# Reading an antibody interface on a DUF86 protein

The target was a bacterial DUF86 domain-containing protein. Its binding site was largely helical, with hydrophobic side chains lying among acidic and polar ones. The binder was an antibody Fv.

Target sequence: MSKHRDEKHYLSDILESIEAIEIYLEKISYEEFINDRKTYSATIRELEVIGEAVSKISDEIKAKYQDVLWQPIKDFRNKIVHEYFGIDYKMVWDIVKNELPILNSQISNIINDIV

Starting Fv: VH: EVQLVESGGGLVQPGGSLRLSCAASGFTFSRSKMNWVRQAPGKGLEWVGEIESESYDYTTHYAESVKGRFTISRDDSKNSLYLQMNSLKTEDTAVYYCARFGYGIIYPPDSPEFQMPWGQGTTVTVSS VL: DIVMTQTPLSLSVTPGQPASISCKSSQSLLYPLGKTLLNWVLQKPGQSPQRLIYEAKNRASGVPDRFSGSGSGTDFTLKISRVEAEDVGVYYCMQILDLITFGQGTKLEIK

The predicted pose of the binder on its target:
Amino acid sequence: MSKHRDEKHYLSDILESIEAIEIYLEKISYEEFINDRKTYSATIRELEVIGEAVSKISDEIKAKYQDVLWQPIKDFRNKIVHEYFGIDYKMVWDIVKNELPILNSQISNIINDIV
Amino acid sequence: EVQLVESGGGLVQPGGSLRLSCAASGFTFSRSKMNWVRQAPGKGLEWVGEIESESYDYTTHYAESVKGRFTISRDDSKNSLYLQMNSLKTEDTAVYYCARFGYGIIYPPDSPEFQMPWGQGTTVTVSS
Amino acid sequence: DIVMTQTPLSLSVTPGQPASISCKSSQSLLYPLGKTLLNWVLQKPGQSPQRLIYEAKNRASGVPDRFSGSGSGTDFTLKISRVEAEDVGVYYCMQILDLITFGQGTKLEIK
């Protein structure tokens, strides 16, 4: 398996997890989100998947696309893994609504470049 | 370039009404929480209120000094923020700024997507 | 509301000398992931406010390295290592953890 084929899979996993979160939260208010354990648990799981995929992206890709904040995403994933029950639902909502769209655009651009 | 431009200020009598506008460009207005801040002549900065993005159901909050008299609204299709001021008092005399106060949890707040721009301000004078 | 108390309210400094401004919040400004949601803003004469420091200690883009922020919890400090003529204005601390509040401002002048 070529190294670039594996990278494309990890990049695609990031986009798929972002899309899954968008589907989970479609027409859901913030108040509904914080009161729906199934939905916020699924959302947190997708954030963990994103962070794991980022950890598997090669140093070559990370060096070429430094506008992506690879280390901050990894640091947040480590926080989720070690302090899951301490994660604030408002913080999860803020990340999903305000920050994931930035990542989505950046990863989409990388995939278009390597195709 | 990130820009906020306030308009609609002027002279009004106590008890009157005035509507301020703020035109935004150069950032994703529809995802931004927006704020009004005012500064009375020779005084410090005072937060007036906020309006959340659609993701937080456009929820508004107001400083106690303006609650019930002022209403913040937005039109995301026009990248515009509004302040409707009713029952104006002489103590409402100030320069009014619109502003975005963003923070990033993962991304730093001075990234292009989270910059904290202030407008130039529009002057409201409430006087007999 | 979170009350922000700023001292001194006025400061007169000889050019090239250090300056220090204190800000105290009525409750902790700590947010998850070790963030402290405290900003320092400068309003120069005739201008709109501009951010100097975010998250208590980080300089905003384009801010000279003579500005530094420190502190955590409820006690914060802005330092200017060597004051220059362009530093004249009013400095505010502001919190963005909850409904936004500002300190009273510190007017910095050159003597």

Every structure and binding change described here came from computational prediction, and none was measured. Numbering runs sequentially along each chain and follows no antibody scheme. Each design was made from, and compared with, the best one so far, called the working design.

## CDR-H3 around target E99

Benchmarked against the working design, the heavy-chain Y107V variant ranked far lower for predicted binding. In the starting Fv, heavy-chain residues 105 to 107 hydrogen-bonded through their backbone to target E99. Y107 also packed against target L69, E99 and I102 and hydrogen-bonded to Q106. The variant gave no reliable pose, but valine has neither the reach nor the hydroxyl of tyrosine, and probably left a gap that nothing else filled.

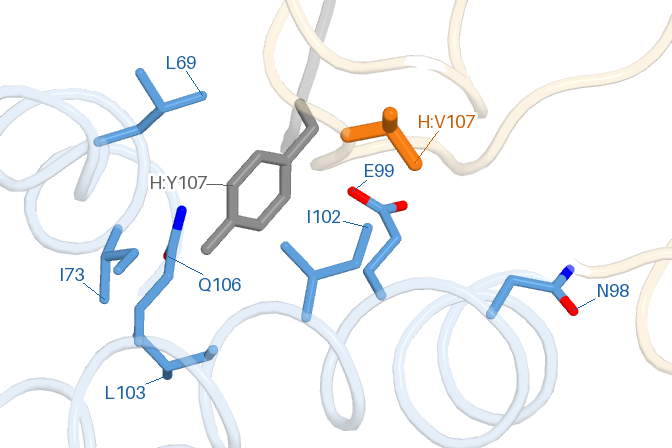
Heavy-chain Y107V laid onto the earlier pose, with the old side chain gray, the new one orange, and target residues including L69, E99, I102 and Q106 blue. Only one of the repeated predictions is pictured each time, with dashes for its possible hydrogen bonds; the text goes by what most predictions agree on, which may be fewer bonds.

With heavy-chain I106V, the complex was predicted to be less tight than with the working design. I106 had sat against target P72, F76 and I95, a hydrophobic patch. The valine variant could not be placed with confidence. Since it was shorter by just one carbon, the likely lesson was that this patch needed to be well filled.

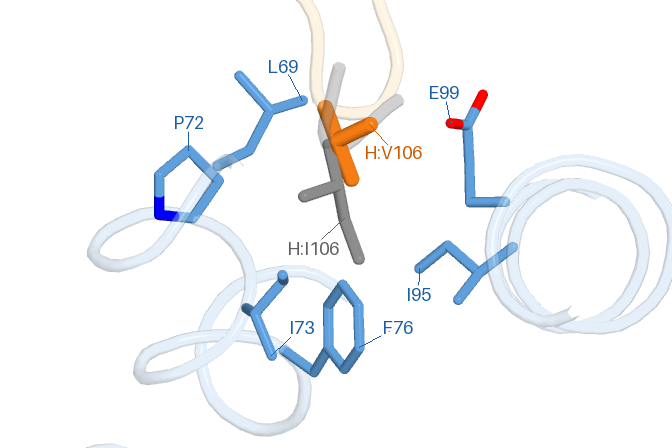
Heavy-chain I106V near target P72, F76, I95 and E99.

Given heavy-chain Y107K, predicted binding dropped. No trustworthy pose showed what became of the tyrosine's contacts. Lysine is long and might in principle pair with target E99, but a flexible, charged chain was presumably a poor substitute for a ring against target L69 and I102.

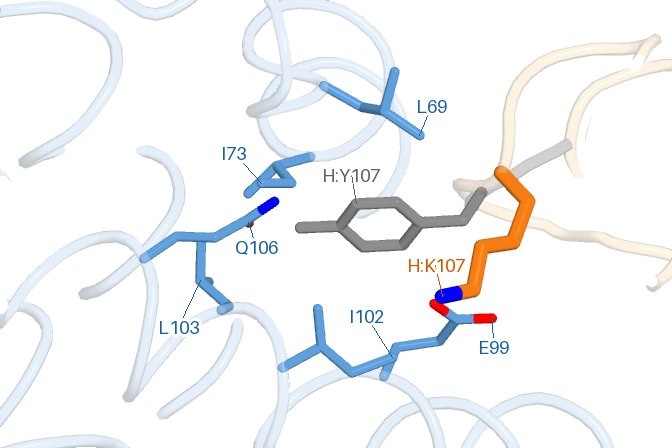
Heavy-chain Y107K near target L69, E99, I102 and Q106.

## The surface around target M91

For light-chain Y31W, computed binding deteriorated sharply relative to the working design. This CDR-L1 tyrosine had rested on target M91, and the variant's placement was uncertain. Staying aromatic was not enough, perhaps because the wider indole did not fit the available space.

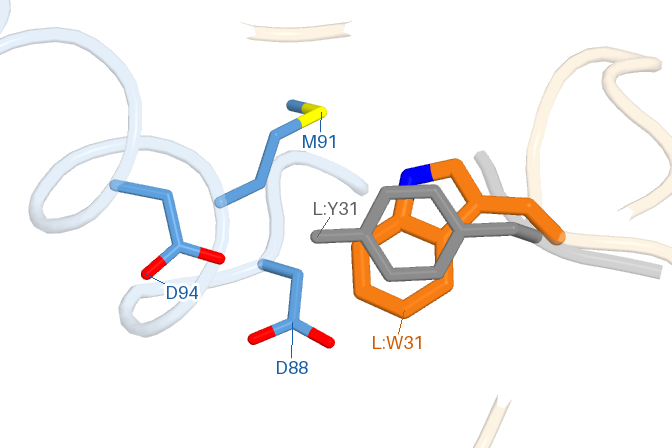
Light-chain Y31W laid onto the earlier pose, near target D88, M91 and D94.

The heavy-chain I105N variant was predicted to be a far worse binder than the working design. I105 had lain across target M91, D94 and I95, and no dependable pose emerged for its replacement. Asparagine is similar in size but polar, and burying an amide against methionine and isoleucine probably cost hydration with little in return.

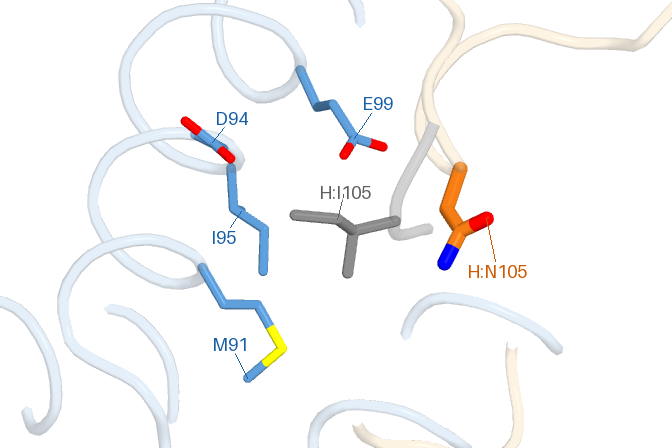
Heavy-chain I105N laid onto the earlier pose, near target M91, D94, I95 and E99.

## CDR-H3 beside target L69 and I102

Heavy-chain P108K, modelled against the target, gave a large gain in predicted affinity. Proline had packed against target L69, which lysine only grazed. Elsewhere, new packing appeared between heavy-chain R31 and target N98, heavy-chain Y56 and target D94, and heavy-chain I106 and target E99. The lysine's own contacts did not explain the gain, though removing a rigid proline may have let the loop settle better. The swap entered the working design.

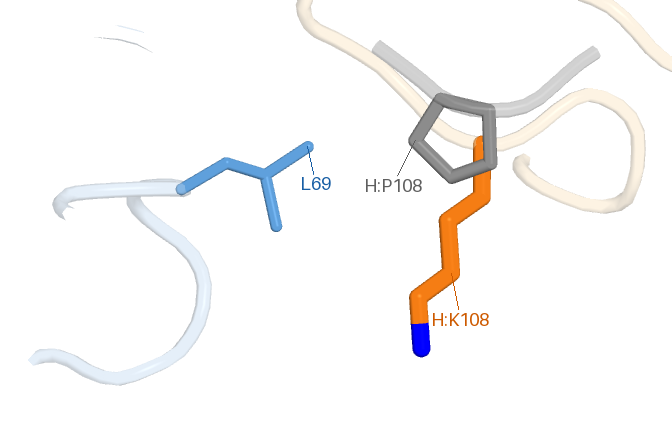
Heavy-chain P108K beside target L69.

Set against this new working design, heavy-chain F114N ranked far lower for predicted binding. The phenyl ring had covered target E99 and I102. The variant had no reliable pose, but a small amide probably could not supply the same nonpolar cover beside the loop's hydrogen bonds to target E99.

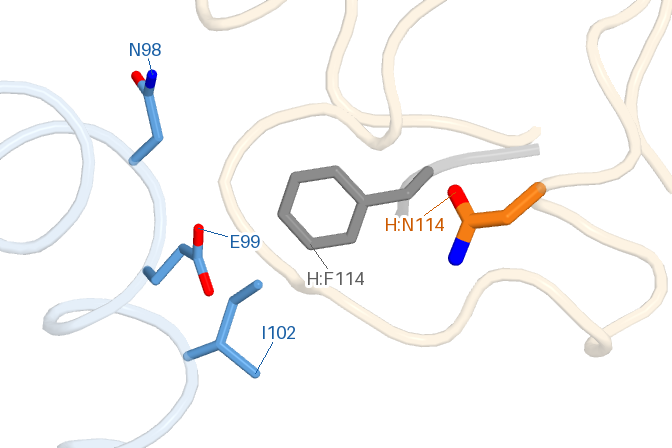
Heavy-chain F114N laid onto the earlier pose, near target N98, E99 and I102.

## CDR-H3 against target M91 and I95

The complex carrying heavy-chain I105P was predicted to hold together far less tightly. Isoleucine had touched target M91, I95 and E99 while its backbone hydrogen-bonded to E99. Proline has no backbone NH to donate and restricts the loop's shape, so it may have disrupted both bond and packing. The model offered no firm pose to confirm this.

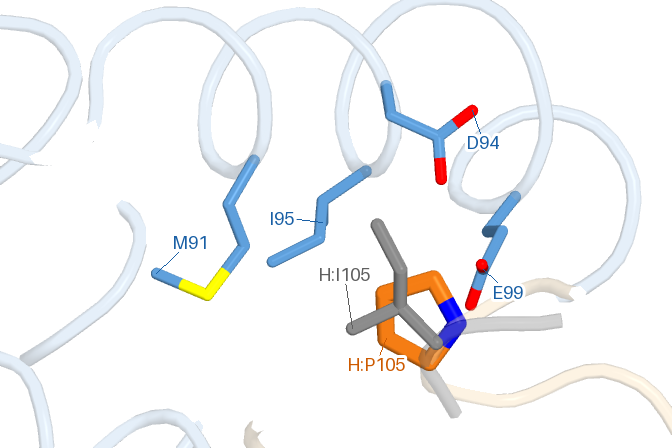
Heavy-chain I105P near target M91, D94, I95 and E99.

With heavy-chain I105F, predicted binding rose. Phenylalanine kept the backbone bond to target E99 and the packing against M91 and I95, though it no longer packed against E99. It found no new partners, so the benefit plausibly came from covering the same hydrophobic surface more fully. F105 was carried forward alongside K108.

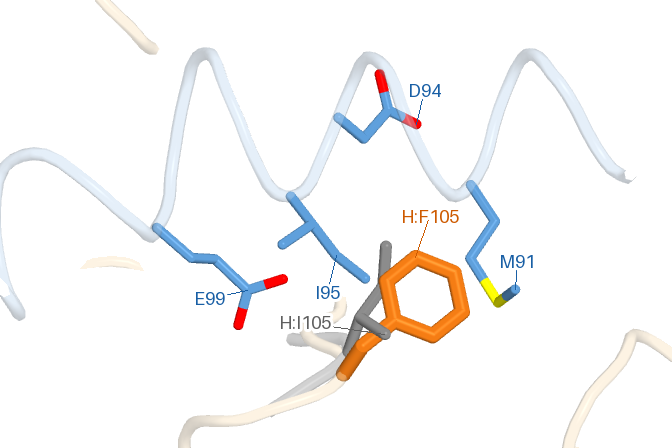
Heavy-chain I105F near target M91, D94, I95 and E99.

## Loop positions set back from the target

For light-chain K57S, computed binding remained about the same. Neither residue at this CDR-L2 position made lasting contact with the target, which fitted the indifference to losing a charge there. The working design kept lysine.

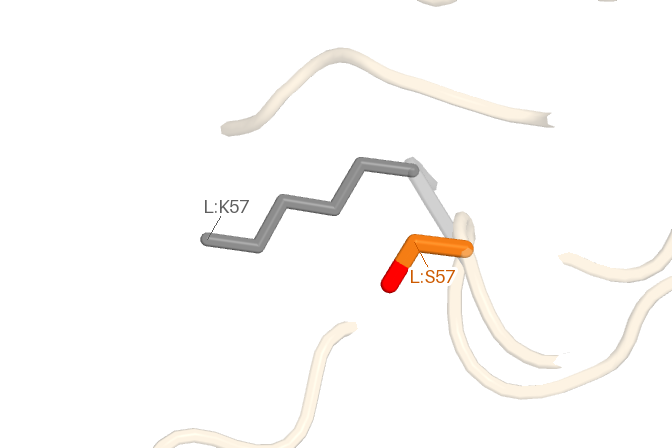
Light-chain K57S, with no target residue close enough to draw.

The design combining heavy-chain P109S and light-chain I100P was predicted to be a better binder than the working design. Neither position touched the target consistently, before or after. However, heavy-chain I106 picked up packing against target I95, and heavy-chain Y107 against target D67 and V68. That suggested an indirect effect on the shape of CDR-H3. Both swaps were carried forward, and neither could be credited alone.

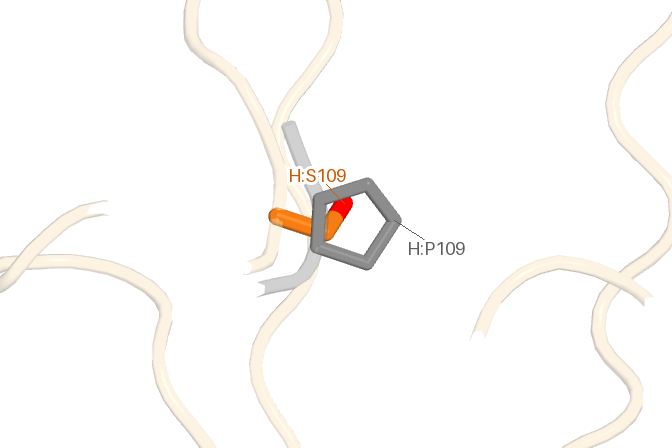
Heavy-chain P109S, with no target residue close enough to draw.

## CDR-H3 along the target's Q66 to L69 loop

Heavy-chain K108P, which restored the starting residue, gave a loss in predicted affinity. By now K108 hydrogen-bonded to the backbone of target Q66, paired backbone to backbone with D67, and packed against D67 and L69. Proline kept only the L69 contact.

Heavy-chain I106 also lost its backbone bond to target L69, and heavy-chain Y107 traded target D67 and V68 for L69. Added packing by heavy-chain F105 and F114 did not make up the difference. Proline, rigid and lacking an NH, probably prevented the two loops from lining up. Lysine stayed.

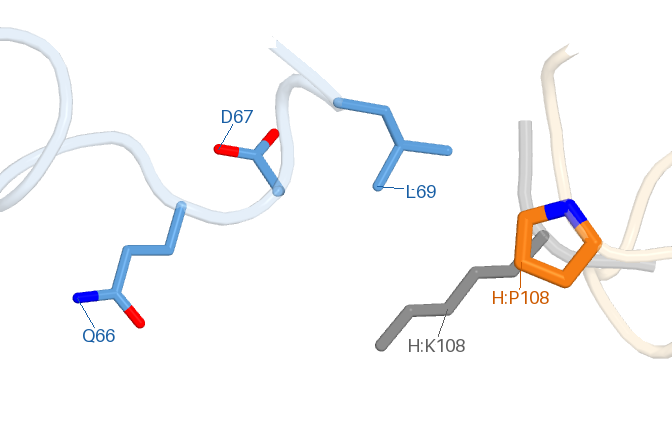
Heavy-chain K108P near target Q66, D67 and L69.

Compared with the working design, heavy-chain I106F together with Y107V ranked about equally for predicted binding. F106 kept the backbone bonds to target L69 and E99 and the packing against I73 and I95, while also reaching F76 and L100. V107 retained only its backbone bond to target E99 and contact with I102, giving up the tyrosine's bonds to L103 and Q106. Heavy-chain K108 also lost its bond to target Q66, and heavy-chain S111 its contact with target D67.

Y107V alone had been very costly, so fuller packing at 106 may have compensated, although that earlier test used a different background. The pair was not kept.

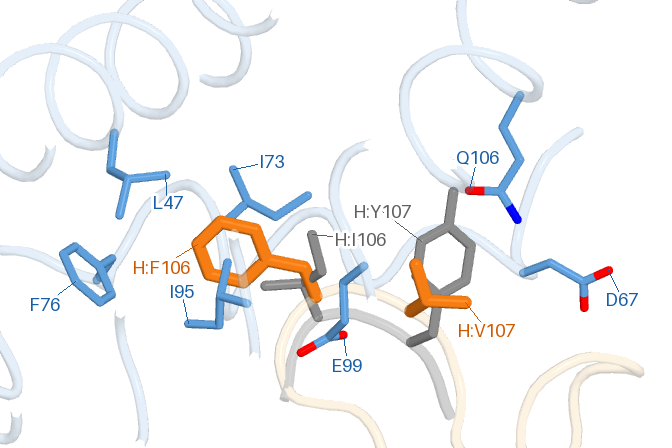
Heavy-chain I106F and Y107V among target residues including I73, F76, I95, E99 and Q106.

With heavy-chain P112R, the complex was predicted to be about as tight as before. Proline had only brushed target D67, and arginine formed no persistent contact. A positive charge near that acid produced no salt bridge, and the working design was unchanged.

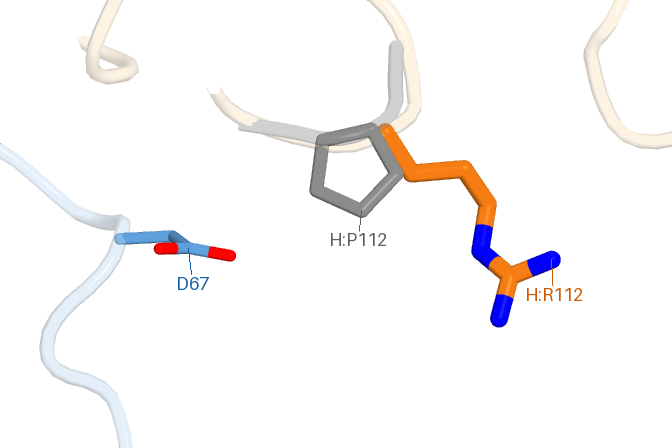
Heavy-chain P112R near target D67.

## CDR-L1 and CDR-H3 near target D88 and M91

Given light-chain P32K, predicted binding fell. Both residues merely skimmed target D88, so again no salt bridge formed. Farther away, heavy-chain I106 lost target I95, and heavy-chain K108 lost its bond to target Q66 and packing against D67, while heavy-chain Y107 gained a bond to the backbone of target I102. The local contacts did not explain the drop, but proline may have held CDR-L1 in a shape that helped seat the Fv. It was retained.

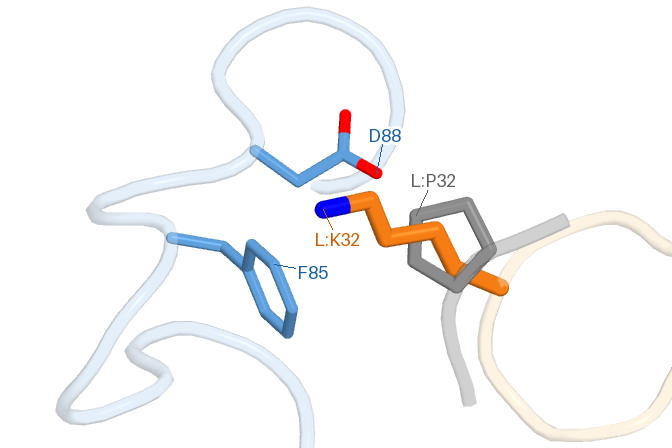
Light-chain P32K near target F85 and D88.

For heavy-chain F105L, computed binding was essentially unchanged. Leucine preserved the packing against target M91 and I95 and the backbone bond to E99. Light-chain L33 gained contact with target P72, while light-chain Y31 lost a hydrogen bond to target D88. Position 105 apparently needed suitably shaped hydrophobic bulk more than an aromatic ring. The working design kept phenylalanine.

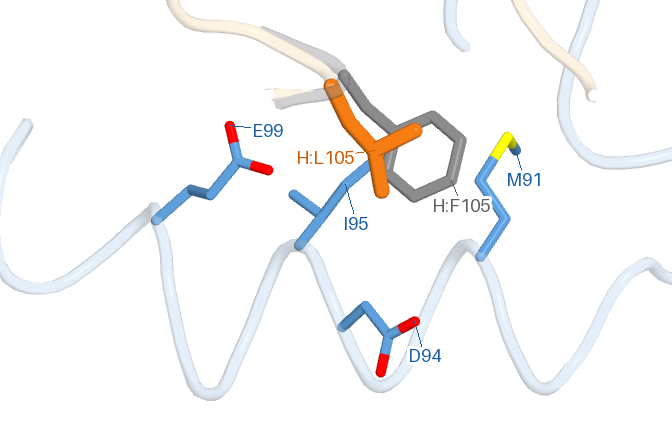
Heavy-chain F105L near target M91, D94, I95 and E99.

The heavy-chain F105A variant was predicted to be a far worse binder. Alanine still touched target M91 but lost I95 and the backbone bond to E99, and the Fv shifted on the target. Heavy-chain I106 lost its hold on target L69 and I73, and heavy-chain R31 left target P101. New contacts, including a salt bridge from heavy-chain E52 to target K90, did not compensate. Bulk at 105 probably helped keep the whole loop in register.

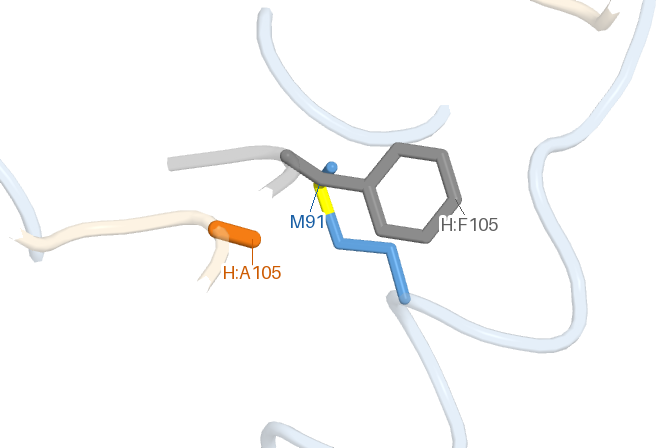
Heavy-chain F105A near target M91, with the old binder laid onto the new pose.

## The interface as a whole

The best design carried heavy-chain I105F, P108K and P109S with light-chain I100P. It ranked far above the starting Fv for predicted binding, and its interface was modelled with confidence.

Final Fv: VH: EVQLVESGGGLVQPGGSLRLSCAASGFTFSRSKMNWVRQAPGKGLEWVGEIESESYDYTTHYAESVKGRFTISRDDSKNSLYLQMNSLKTEDTAVYYCARFGYGFIYKSDSPEFQMPWGQGTTVTVSS VL: DIVMTQTPLSLSVTPGQPASISCKSSQSLLYPLGKTLLNWVLQKPGQSPQRLIYEAKNRASGVPDRFSGSGSGTDFTLKISRVEAEDVGVYYCMQILDLPTFGQGTKLEIK

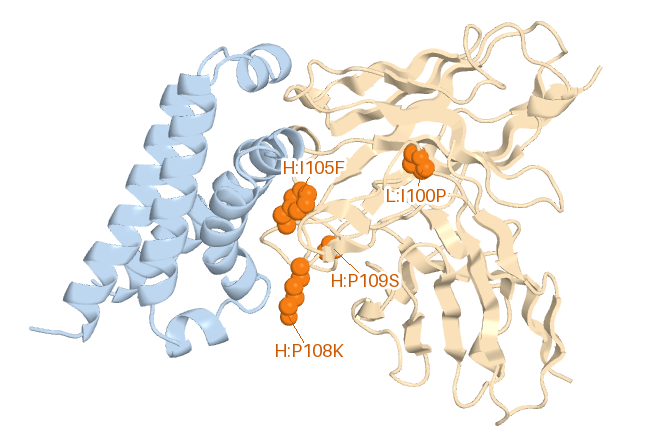
The whole final complex, with the target pale blue, the binder pale orange, and side chains that differ from the start as orange spheres.

The predictions favored a CDR-H3 whose backbone bonded to target E99 through positions 105 to 107, and to target L69 and D67 through 106 and 108. Heavy-chain 105 did best with phenylalanine or leucine over target M91 and I95. Heavy-chain 106 wanted a hydrophobic side chain larger than valine, and 107 favored tyrosine, with valine tolerated only alongside F106. Lysine beat proline at heavy-chain 108, possibly because of its backbone more than its charge.

Around that core, the predictions favored keeping heavy-chain F114 against target I102 and leaving light-chain Y31 and P32 in place, although each faced only one substitute. The things to avoid were proline at heavy-chain 105 or 108, small or polar residues on the hydrophobic contacts without compensating bulk, tryptophan at light-chain 31, and counting on a nearby target aspartate to reward an added positive charge.